The target is a DUF1643 domain-containing protein from Blastococcus.

Target sequence: MEAFTQLAGRHGLEDRAGTSPDGLPERYLYSPDMAHRYAFGRWWADPDLSTTDIWVLLNPATGDTEKRRRPTLDRCIARSRNAGRSGLLVVNLFAYRHTDPRTLRRAAEPVGPANDDSLRTFTAAAPRTIVAWGNGGSLHGRSREVAPLLDSPLCLGTTGRGEPLHPLYVPGDAVLVPWAPR

Starting nanobody, numbered sequentially along the chain: QVQLQESGGGLVQAGESLRLSCAASGGLDDIDVMGWFRQAPGKEREFVASIELEDSETYAMDFVKGRFTISRDNSKNTLYLQMNSLKPEDTAVYYCAAGDIFFDSDFEEGYDYWGQGTQVTVSS

Computed backbone of the complex, before any changes:
Amino acid sequence: MEAFTQLAGRHGLEDRAGTSPDGLPERYLYSPDMAHRYAFGRWWADPDLSTTDIWVLLNPATGDTEKRRRPTLDRCIARSRNAGRSGLLVVNLFAYRHTDPRTLRRAAEPVGPANDDSLRTFTAAAPRTIVAWGNGGSLHGRSREVAPLLDSPLCLGTTGRGEPLHPLYVPGDAVLVPWAPR
Amino acid sequence: QVQLQESGGGLVQAGESLRLSCAASGGLDDIDVMGWFRQAPGKEREFVASIELEDSETYAMDFVKGRFTISRDNSKNTLYLQMNSLKPEDTAVYYCAAGDIFFDSDFEEGYDYWGQGTQVTVSS
């Protein structure tokens, strides 16, 4: 959990606590203007990065109320719970958040200045990193930029282009395998 | 601006097949993915299948795997959904959609353009 405080200090980020609709502790790492979300964590036991799965997805969901059903997040949570983890932490290839996620292609700073350090720091602090950003990860060559920042990433399989499959495209019992860029 | 028109819906009996078509018009230059969604009465709209325009890679939900096949014609302006072994639970309005490849959001948020829908009714 020190990683949140360290990143917030290094980059001047907002380190916020929250609660899921069903009462689970959450923690967020935002830029001061809220234009970027560098991390989102939810725990169903005591928050501890040593028992937390890191999920690397494409971009933050925004305009969401944490009250809405989130099929992608629900699928990730189910996999991490079934694997005996205490929580998950979502980090992204692009930290840019907007009420309309389709603006990502036109964003002036789609990655965000703290995102590479956040990816490196969180994946080093946790035992398992799962990549699942889909073919969208090729935008701006980002998946290849991120690959060397990650510690031994796992995936749910790969697309025909070698990008890691999105969680909604695979069965809930799919086996995690090592991932590397092509 | 992309415009989508579904056709091919109708009333069929369980076990029969139906093919939906979606004619796309307008500029597709900024479109990376096309797909089918469906909405049964009183339920939320749900993703069925998609195809990526660049390499024709397809995805389909488990509840339709082996029964439904998504495809495009050679011109790549028409999207199809071949629906085999139809069941009463497949009864829904089927929507064609087109958009970007942002899969980190829930499926619907990656689709900018939507058709009006075509009704499929499967009687037992």

All structures and effects described here come from a structure prediction model, not from measurement, and real binding may differ.

The first variant carries D100->E in the nanobody's CDR3, and predicted affinity stays about the same. Both acids form a salt bridge with target R105, so that pairing appears to tolerate a slightly longer side chain. Binder F102 picks up a contact with target L139 to no evident benefit, and the starting design remains the current lead.

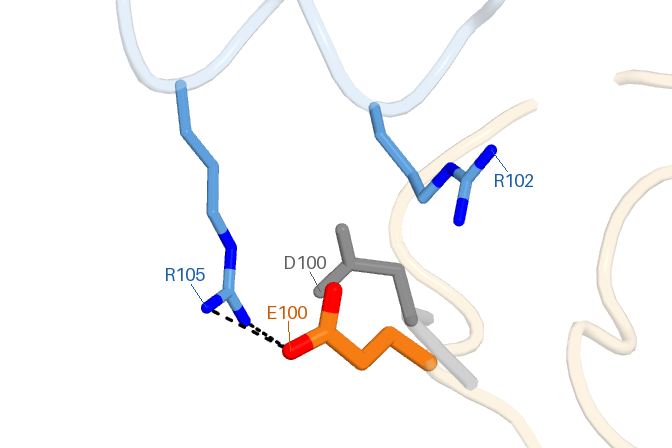
D100->E beside target R102 and R105, with the old side chain in gray, the new one in orange and target residues in blue. Only one of the repeated predictions is pictured each time, with dashes for its possible hydrogen bonds; a bond that most other predictions lack is treated as absent in the text.

With E57->S in CDR2, the modelled interaction gets weaker. The glutamate lies against target T159 and hydrogen-bonds to the backbone of G160 in the same loop. Serine may be too short to do either, but the model cannot place this variant reliably, so its contacts are unknown. E57 stays.

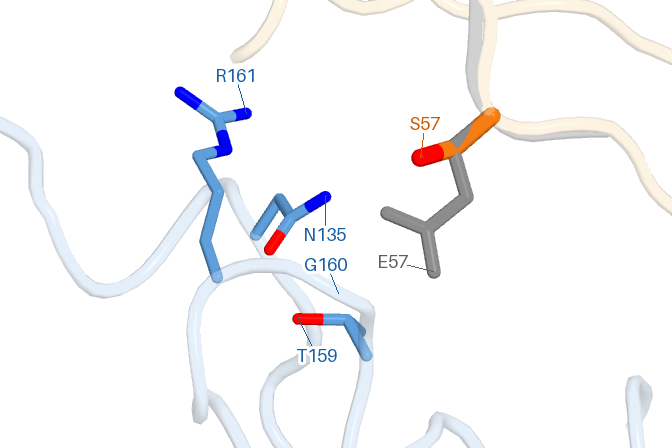
E57->S laid onto the earlier design's pose, near target N135, T159, G160 and R161.

The CDR3 mutation D106->M is predicted to bind worse. The aspartate rests against target R70 and P71, forms a salt bridge with R70, and hydrogen-bonds to both the side chain and backbone of T72. Methionine has no charge and is a poor hydrogen-bond partner, which probably explains the loss, although the variant has no dependable pose to confirm it.

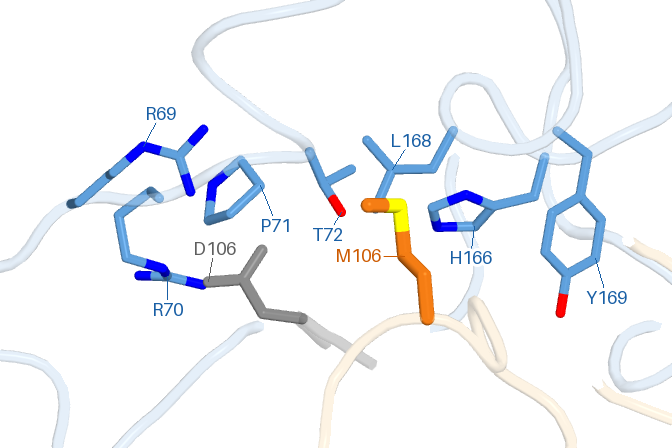
D106->M laid onto the earlier design's pose, near target R70, P71 and T72.

Predicted affinity also falls when D106->W is combined with E109->Y, both in CDR3. Aromatic rings replace the acid that engages target R70 and T72 and the acid that pairs with target R68. The position of the resulting binder is uncertain. Losing those salt bridges is a plausible cause, but the cost cannot be divided between the mutations.

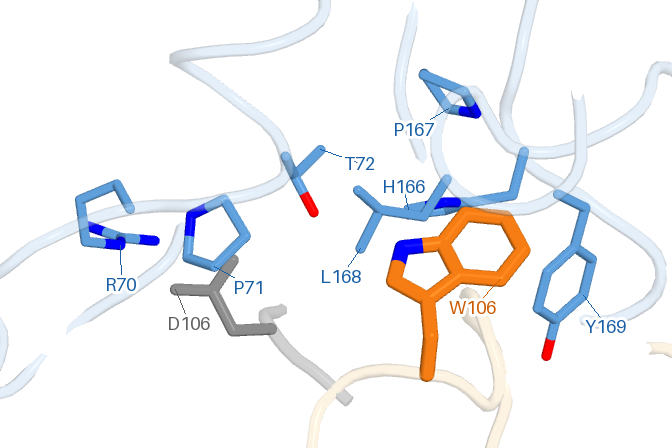
D106->W laid onto the earlier design's pose, with target R70, P71, T72, H166 and Y169.

A variant pairing I101->A with S105->L in CDR3 is less likely to bind, by the model. In the current lead, I101 only grazes target N135 and G136, and S105 makes glancing contact with target N59, T72, P101 and H166. Such light contacts explain little, and no trustworthy complex emerges for the variant. Either shrinking the isoleucine or enlarging the serine could be responsible.

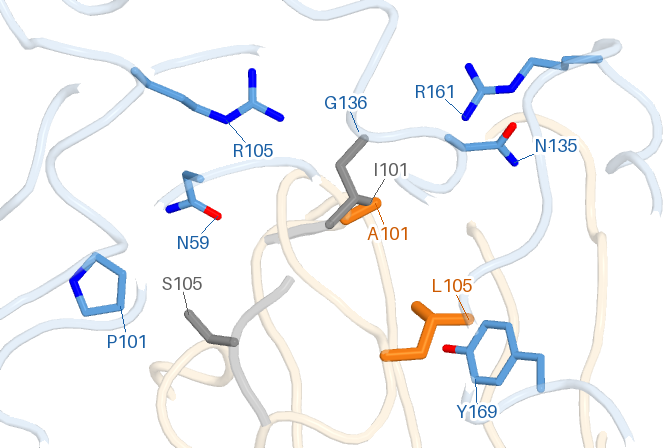
S105->L and I101->A laid onto the earlier design's pose, near target N59, P101, N135 and G136.

Y59->W in CDR2 together with D106->E in CDR3 makes the modelled interaction much weaker. The tyrosine sits against target L165 and Y169, where tryptophan would need more room. Glutamate keeps the charge at binder position 106 but may carry it past the hydrogen-bonding groups of target T72. Both ideas are conjecture, since the mutations come together and the model settles on no convincing arrangement.

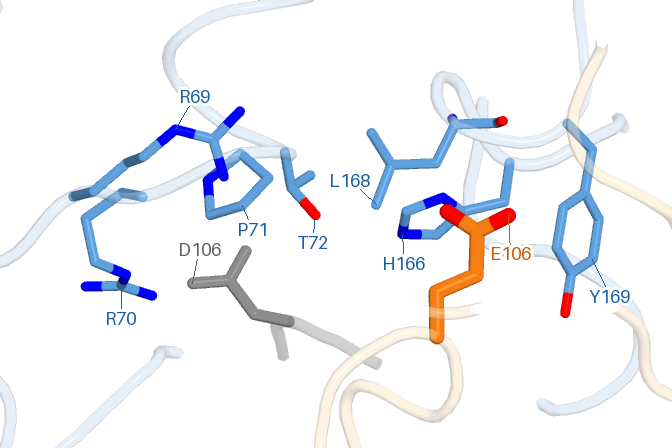
D106->E laid onto the earlier design's pose, with target R70, P71, T72 and L168.

F102->I, in CDR3, leaves predicted binding essentially unchanged. The phenylalanine leans on target R105, whereas the isoleucine touches target Y169, and neighbouring binder F103 gains a contact with target L58. This looks like an even exchange of nonpolar contacts, and the starting design is still the current lead.

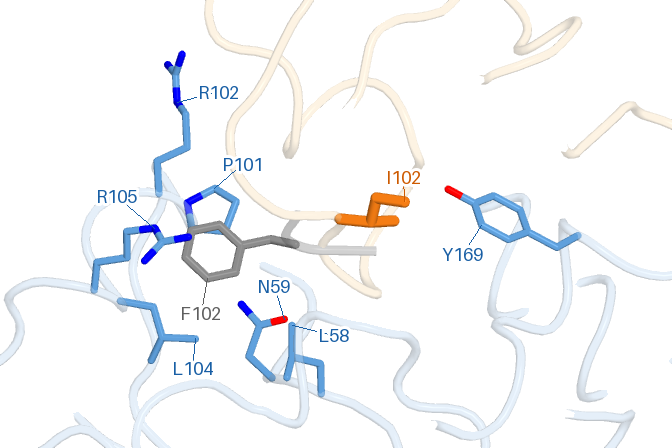
F102->I among target L58, P101, R105 and Y169.

With S105->D, predicted affinity rises. Where serine hardly engages the target, aspartate packs against target R70 and T72, forms a salt bridge with R70, and hydrogen-bonds to T72 through its own backbone. This is partly a handover, because binder D106 loses its R70 contacts and its bond to the T72 backbone.

Elsewhere, binder D104 gains a hydrogen bond to the backbone of target A61, while binder D100 and F102 add contacts with target R102 and L139, respectively. Another acid probably suits this arginine-rich surface and helps the loop settle. The variant becomes the current lead.

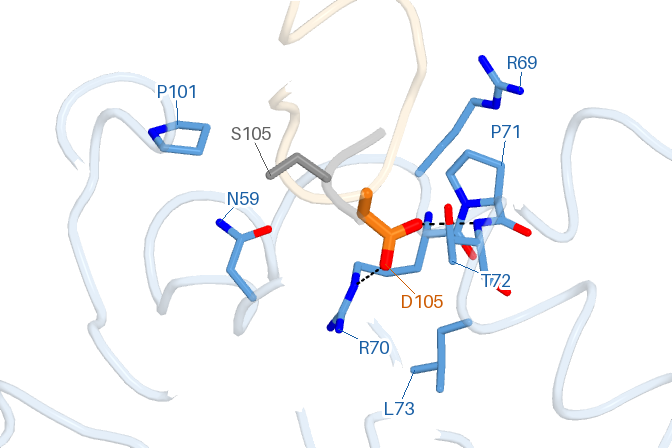
S105->D near target N59, R70, P71 and T72.

F102->I, now made alongside D105, is predicted to bind better and is carried forward. In this background the phenylalanine contacts target L58, P101, L104, R105, G136 and L139. Isoleucine keeps all but G136 and L139, and binder D104 loses its bond to target A61.

Lost contacts do not explain a gain, though a compact branched side chain may fit this largely nonpolar patch more comfortably. The same mutation was neutral in the starting design, so its value seems to depend on the rest of the loop.

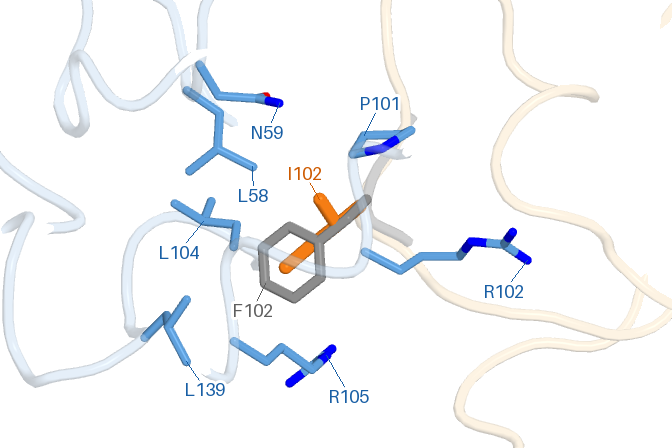
F102->I with target L58, P101, L104, R105 and L139.

Reversing a CDR3 charge with D112->K makes no appreciable difference to the modelled interaction. The salt bridge with target R102 gives way to a lysine that packs against that arginine despite their like charges. Binder E52, E57 and Y59 lose contacts with target N135, while binder E54 gains a salt bridge with target R161, and binder E44 and D104 add packing. These changes may offset one another, or the original bridge may be worth little. The current lead keeps D112.

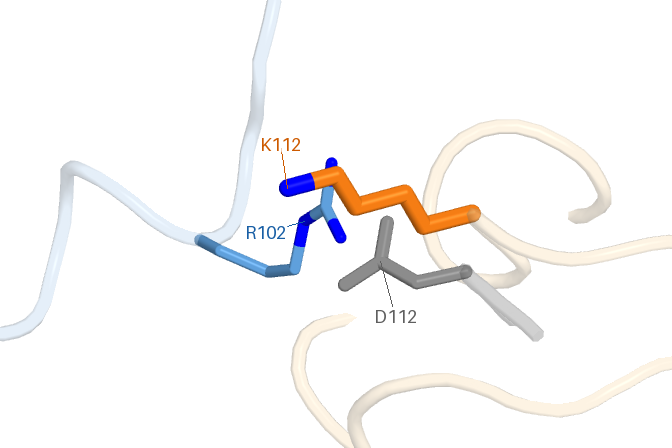
D112->K next to target R102.

The modelled interaction gets stronger with D104->G in CDR3. The aspartate packs against target A61 and T62, hydrogen-bonds to T62 and forms a salt bridge with target R68, whereas glycine merely brushes target A61 and P101. Binder E54 gains a salt bridge with target R161, but binder Y59 loses contacts with target N135, T159 and L165.

The contacts alone do not account for the improvement. Glycine may let the loop bend more easily, or relieve repulsion within a run of consecutive aspartates. This variant is the new current lead.

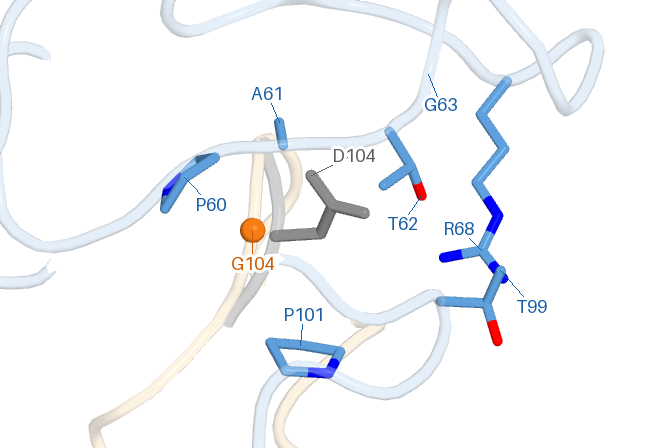
D104->G near target A61, T62, R68 and P101.

Restoring the ring with I102->F lowers predicted affinity. Phenylalanine keeps the isoleucine's contacts with target L58, P101, L104 and R105 and again extends to G136 and L139, while binder D105 adds a contact with target A61. Touching more of the target does not help here, which supports the inference that isoleucine fits better once D105 is present. I102 is retained.

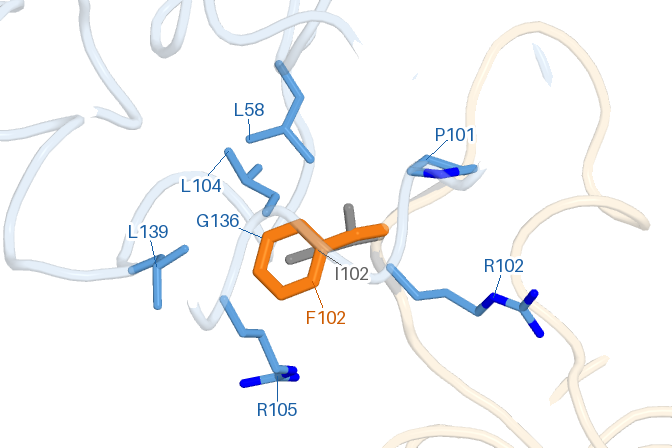
I102->F with target L58, L104, R105, G136 and L139.

The variant with F103->Y in CDR3 is predicted to bind far worse. Phenylalanine packs against target H166, and tyrosine trades that contact for a hydrogen bond to target Y169. Binder D105 also loses its packing and backbone hydrogen bond at target T72, a loss that a new contact between binder Y59 and target L165 does not appear to repay. The added hydroxyl probably repositions the ring and disturbs the neighbouring loop. F103 stays.

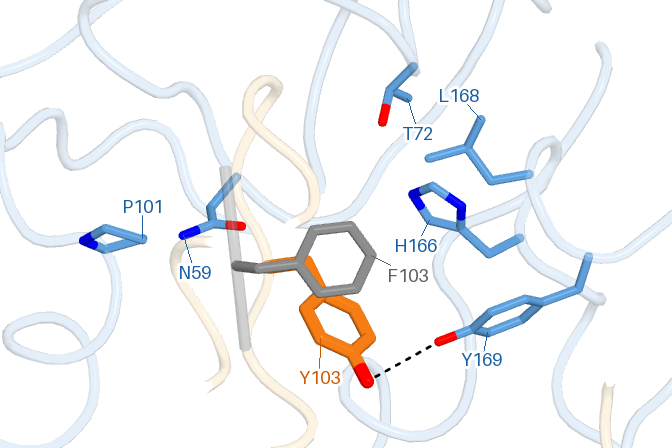
F103->Y near target T72, H166 and Y169.

Making F107->L and D112->Q together in CDR3 gives a variant that is more likely to bind, by the model. Leucine preserves the phenylalanine's packing on target L168 and Y169 and also reaches H166. Glutamine replaces the salt bridge to target R102 with a hydrogen bond and packing.

Binder Y59, D105 and E109 gain contacts with target L165, A61 and P101, respectively, which suggests a closer overall fit. Neither mutation is tested alone, so the credit belongs to the pair, and both enter the current lead.

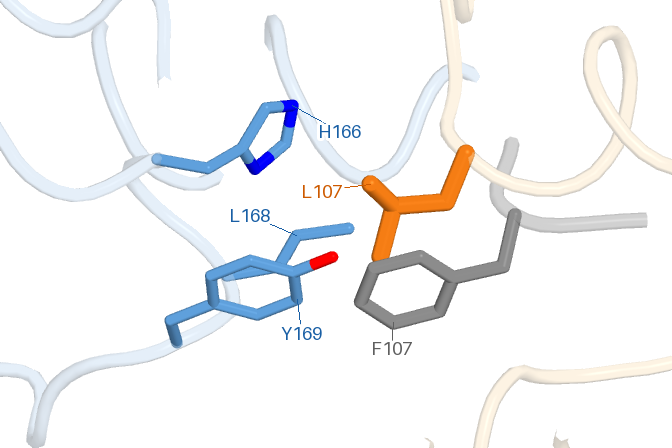
F107->L against target H166, L168 and Y169.

D106->H weakens the modelled interaction. By now the aspartate has no salt bridge with target R70, but it still packs on R70 and P71 and hydrogen-bonds to the side chain and backbone of T72. Histidine retains only the P71 contact. A short carboxylate seems well suited to accepting hydrogen bonds at this edge of a target helix, a reading consistent with the methionine, tryptophan and glutamate variants. D106 is kept.

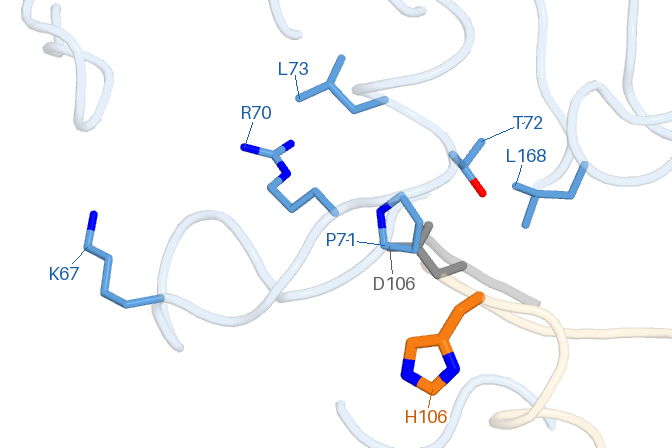
D106->H near target R70, P71 and T72.

Predicted affinity falls with the reversion D105->S. In the current lead this aspartate has different partners from those it first had: it forms a salt bridge with target R37, packs on P60 and A61, and hydrogen-bonds to the backbone of A61 and G63. Serine keeps only the A61 packing and adds a bond from its own backbone to target T72.

Binder I102 gains a contact with target G136, and binder D100 loses its packing on target R105. The aspartate stays, and its charge looks useful in both arrangements, since each pairs it with an arginine.

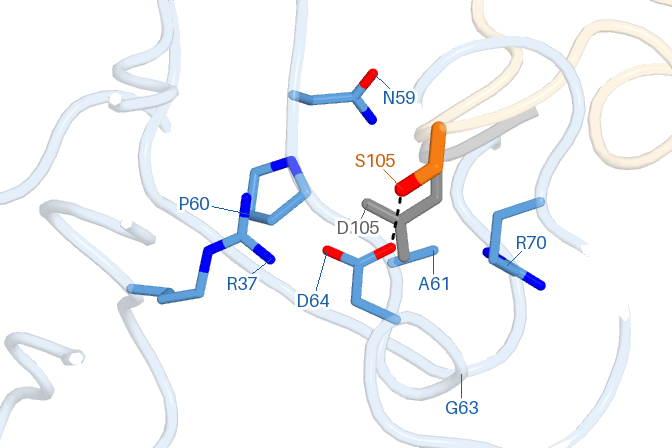
D105->S with target R37, P60, A61 and G63.

With D100->Y, the design is much less likely to bind, by the model. Aspartate packs on target R102 and R105 and forms a salt bridge with R105, while tyrosine packs on and hydrogen-bonds to R102 alone. The binder shifts on the target, and although its Y59 gains target T159, its Q112 loses target R102 and its E109 loses target P101. Given that glutamate was tolerated, lost charge and added bulk are the likely causes. D100 remains.

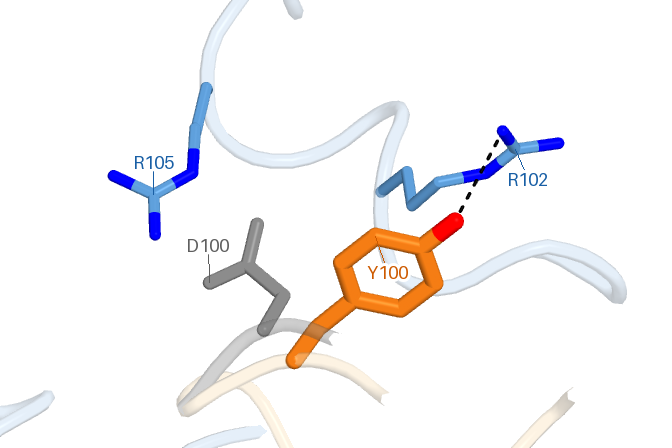
D100->Y beside target R102 and R105.

I102->N causes a large drop in predicted affinity. Here isoleucine packs against target L58, R102, L104 and R105. Asparagine hydrogen-bonds to the backbone of target P101 and R102 and packs on P101 and L104, but leaves L58 and R105.

Binder I101 also loses its contact with target N135, and binder Q112 its bond to target R102, while binder E109 gains a salt bridge with target R68. The new polar contacts apparently cannot replace nonpolar packing against leucines and arginine stems, so I102 is kept.

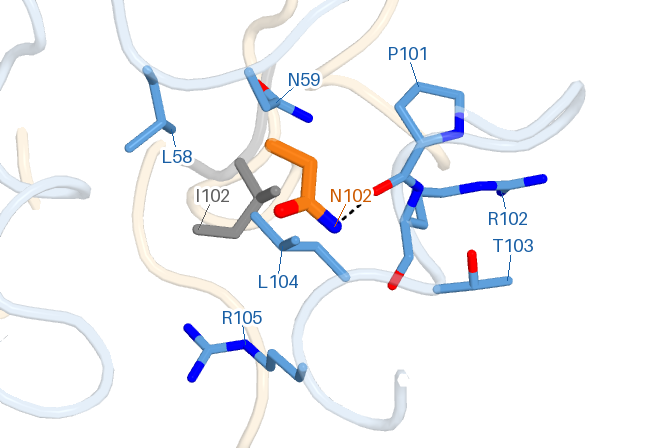
I102->N among target L58, P101, R102, L104 and R105.

The best design overall carries F102->I, D104->G, S105->D, F107->L and D112->Q, all in CDR3. It is predicted to bind far better than the starting nanobody, and its interface is modelled with confidence.

Final sequence: QVQLQESGGGLVQAGESLRLSCAASGGLDDIDVMGWFRQAPGKEREFVASIELEDSETYAMDFVKGRFTISRDNSKNTLYLQMNSLKPEDTAVYYCAAGDIIFGDDLEEGYQYWGQGTQVTVSS

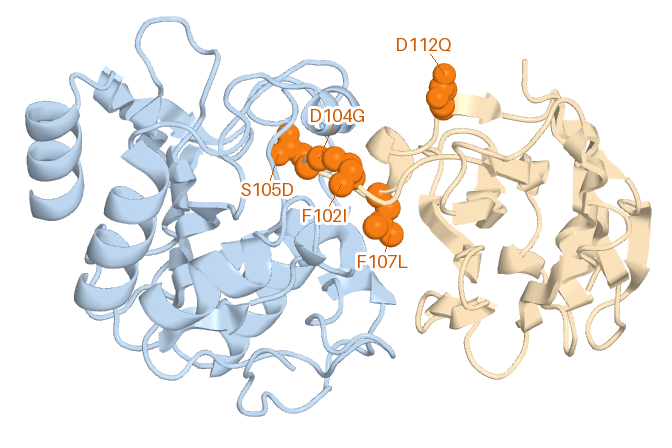
The whole final complex, with the target in pale blue, the binder in pale orange and the side chains that differ from the start as orange spheres.

The predictions favor a binder that meets this target's arginines and exposed backbone with well-placed acids. In CDR3, that means an acid at position 100 for target R105, aspartate at 105 for target R37 and the A61 to G63 loop, and aspartate at 106 for target T72. In CDR2, glutamate at 57 is preferred to serine beside target T159 and G160. Binder E52, E54 and D55 pair with target R161, and binder D32 and D62 with target R105 and R75, though none of these acids is tested by mutation.

Between the charged sites, the model prefers nonpolar side chains at binder positions 102 and 103: isoleucine against target L58 and L104, then phenylalanine near target H166. Glycine is favored at binder position 104. Binder L107, on target H166, L168 and Y169, and binder Q112, on target R102, are supported only as a pair.

The changes to avoid, by these predictions, are replacing binder D106, returning 105 to serine, putting tyrosine at 100 or 103, and putting asparagine at 102. Extra contacts are a poor guide on their own: the polar mutations at 102 and 103 both add hydrogen bonds yet are predicted to bind far worse, while glycine at 104 gives up contacts and is predicted to bind better.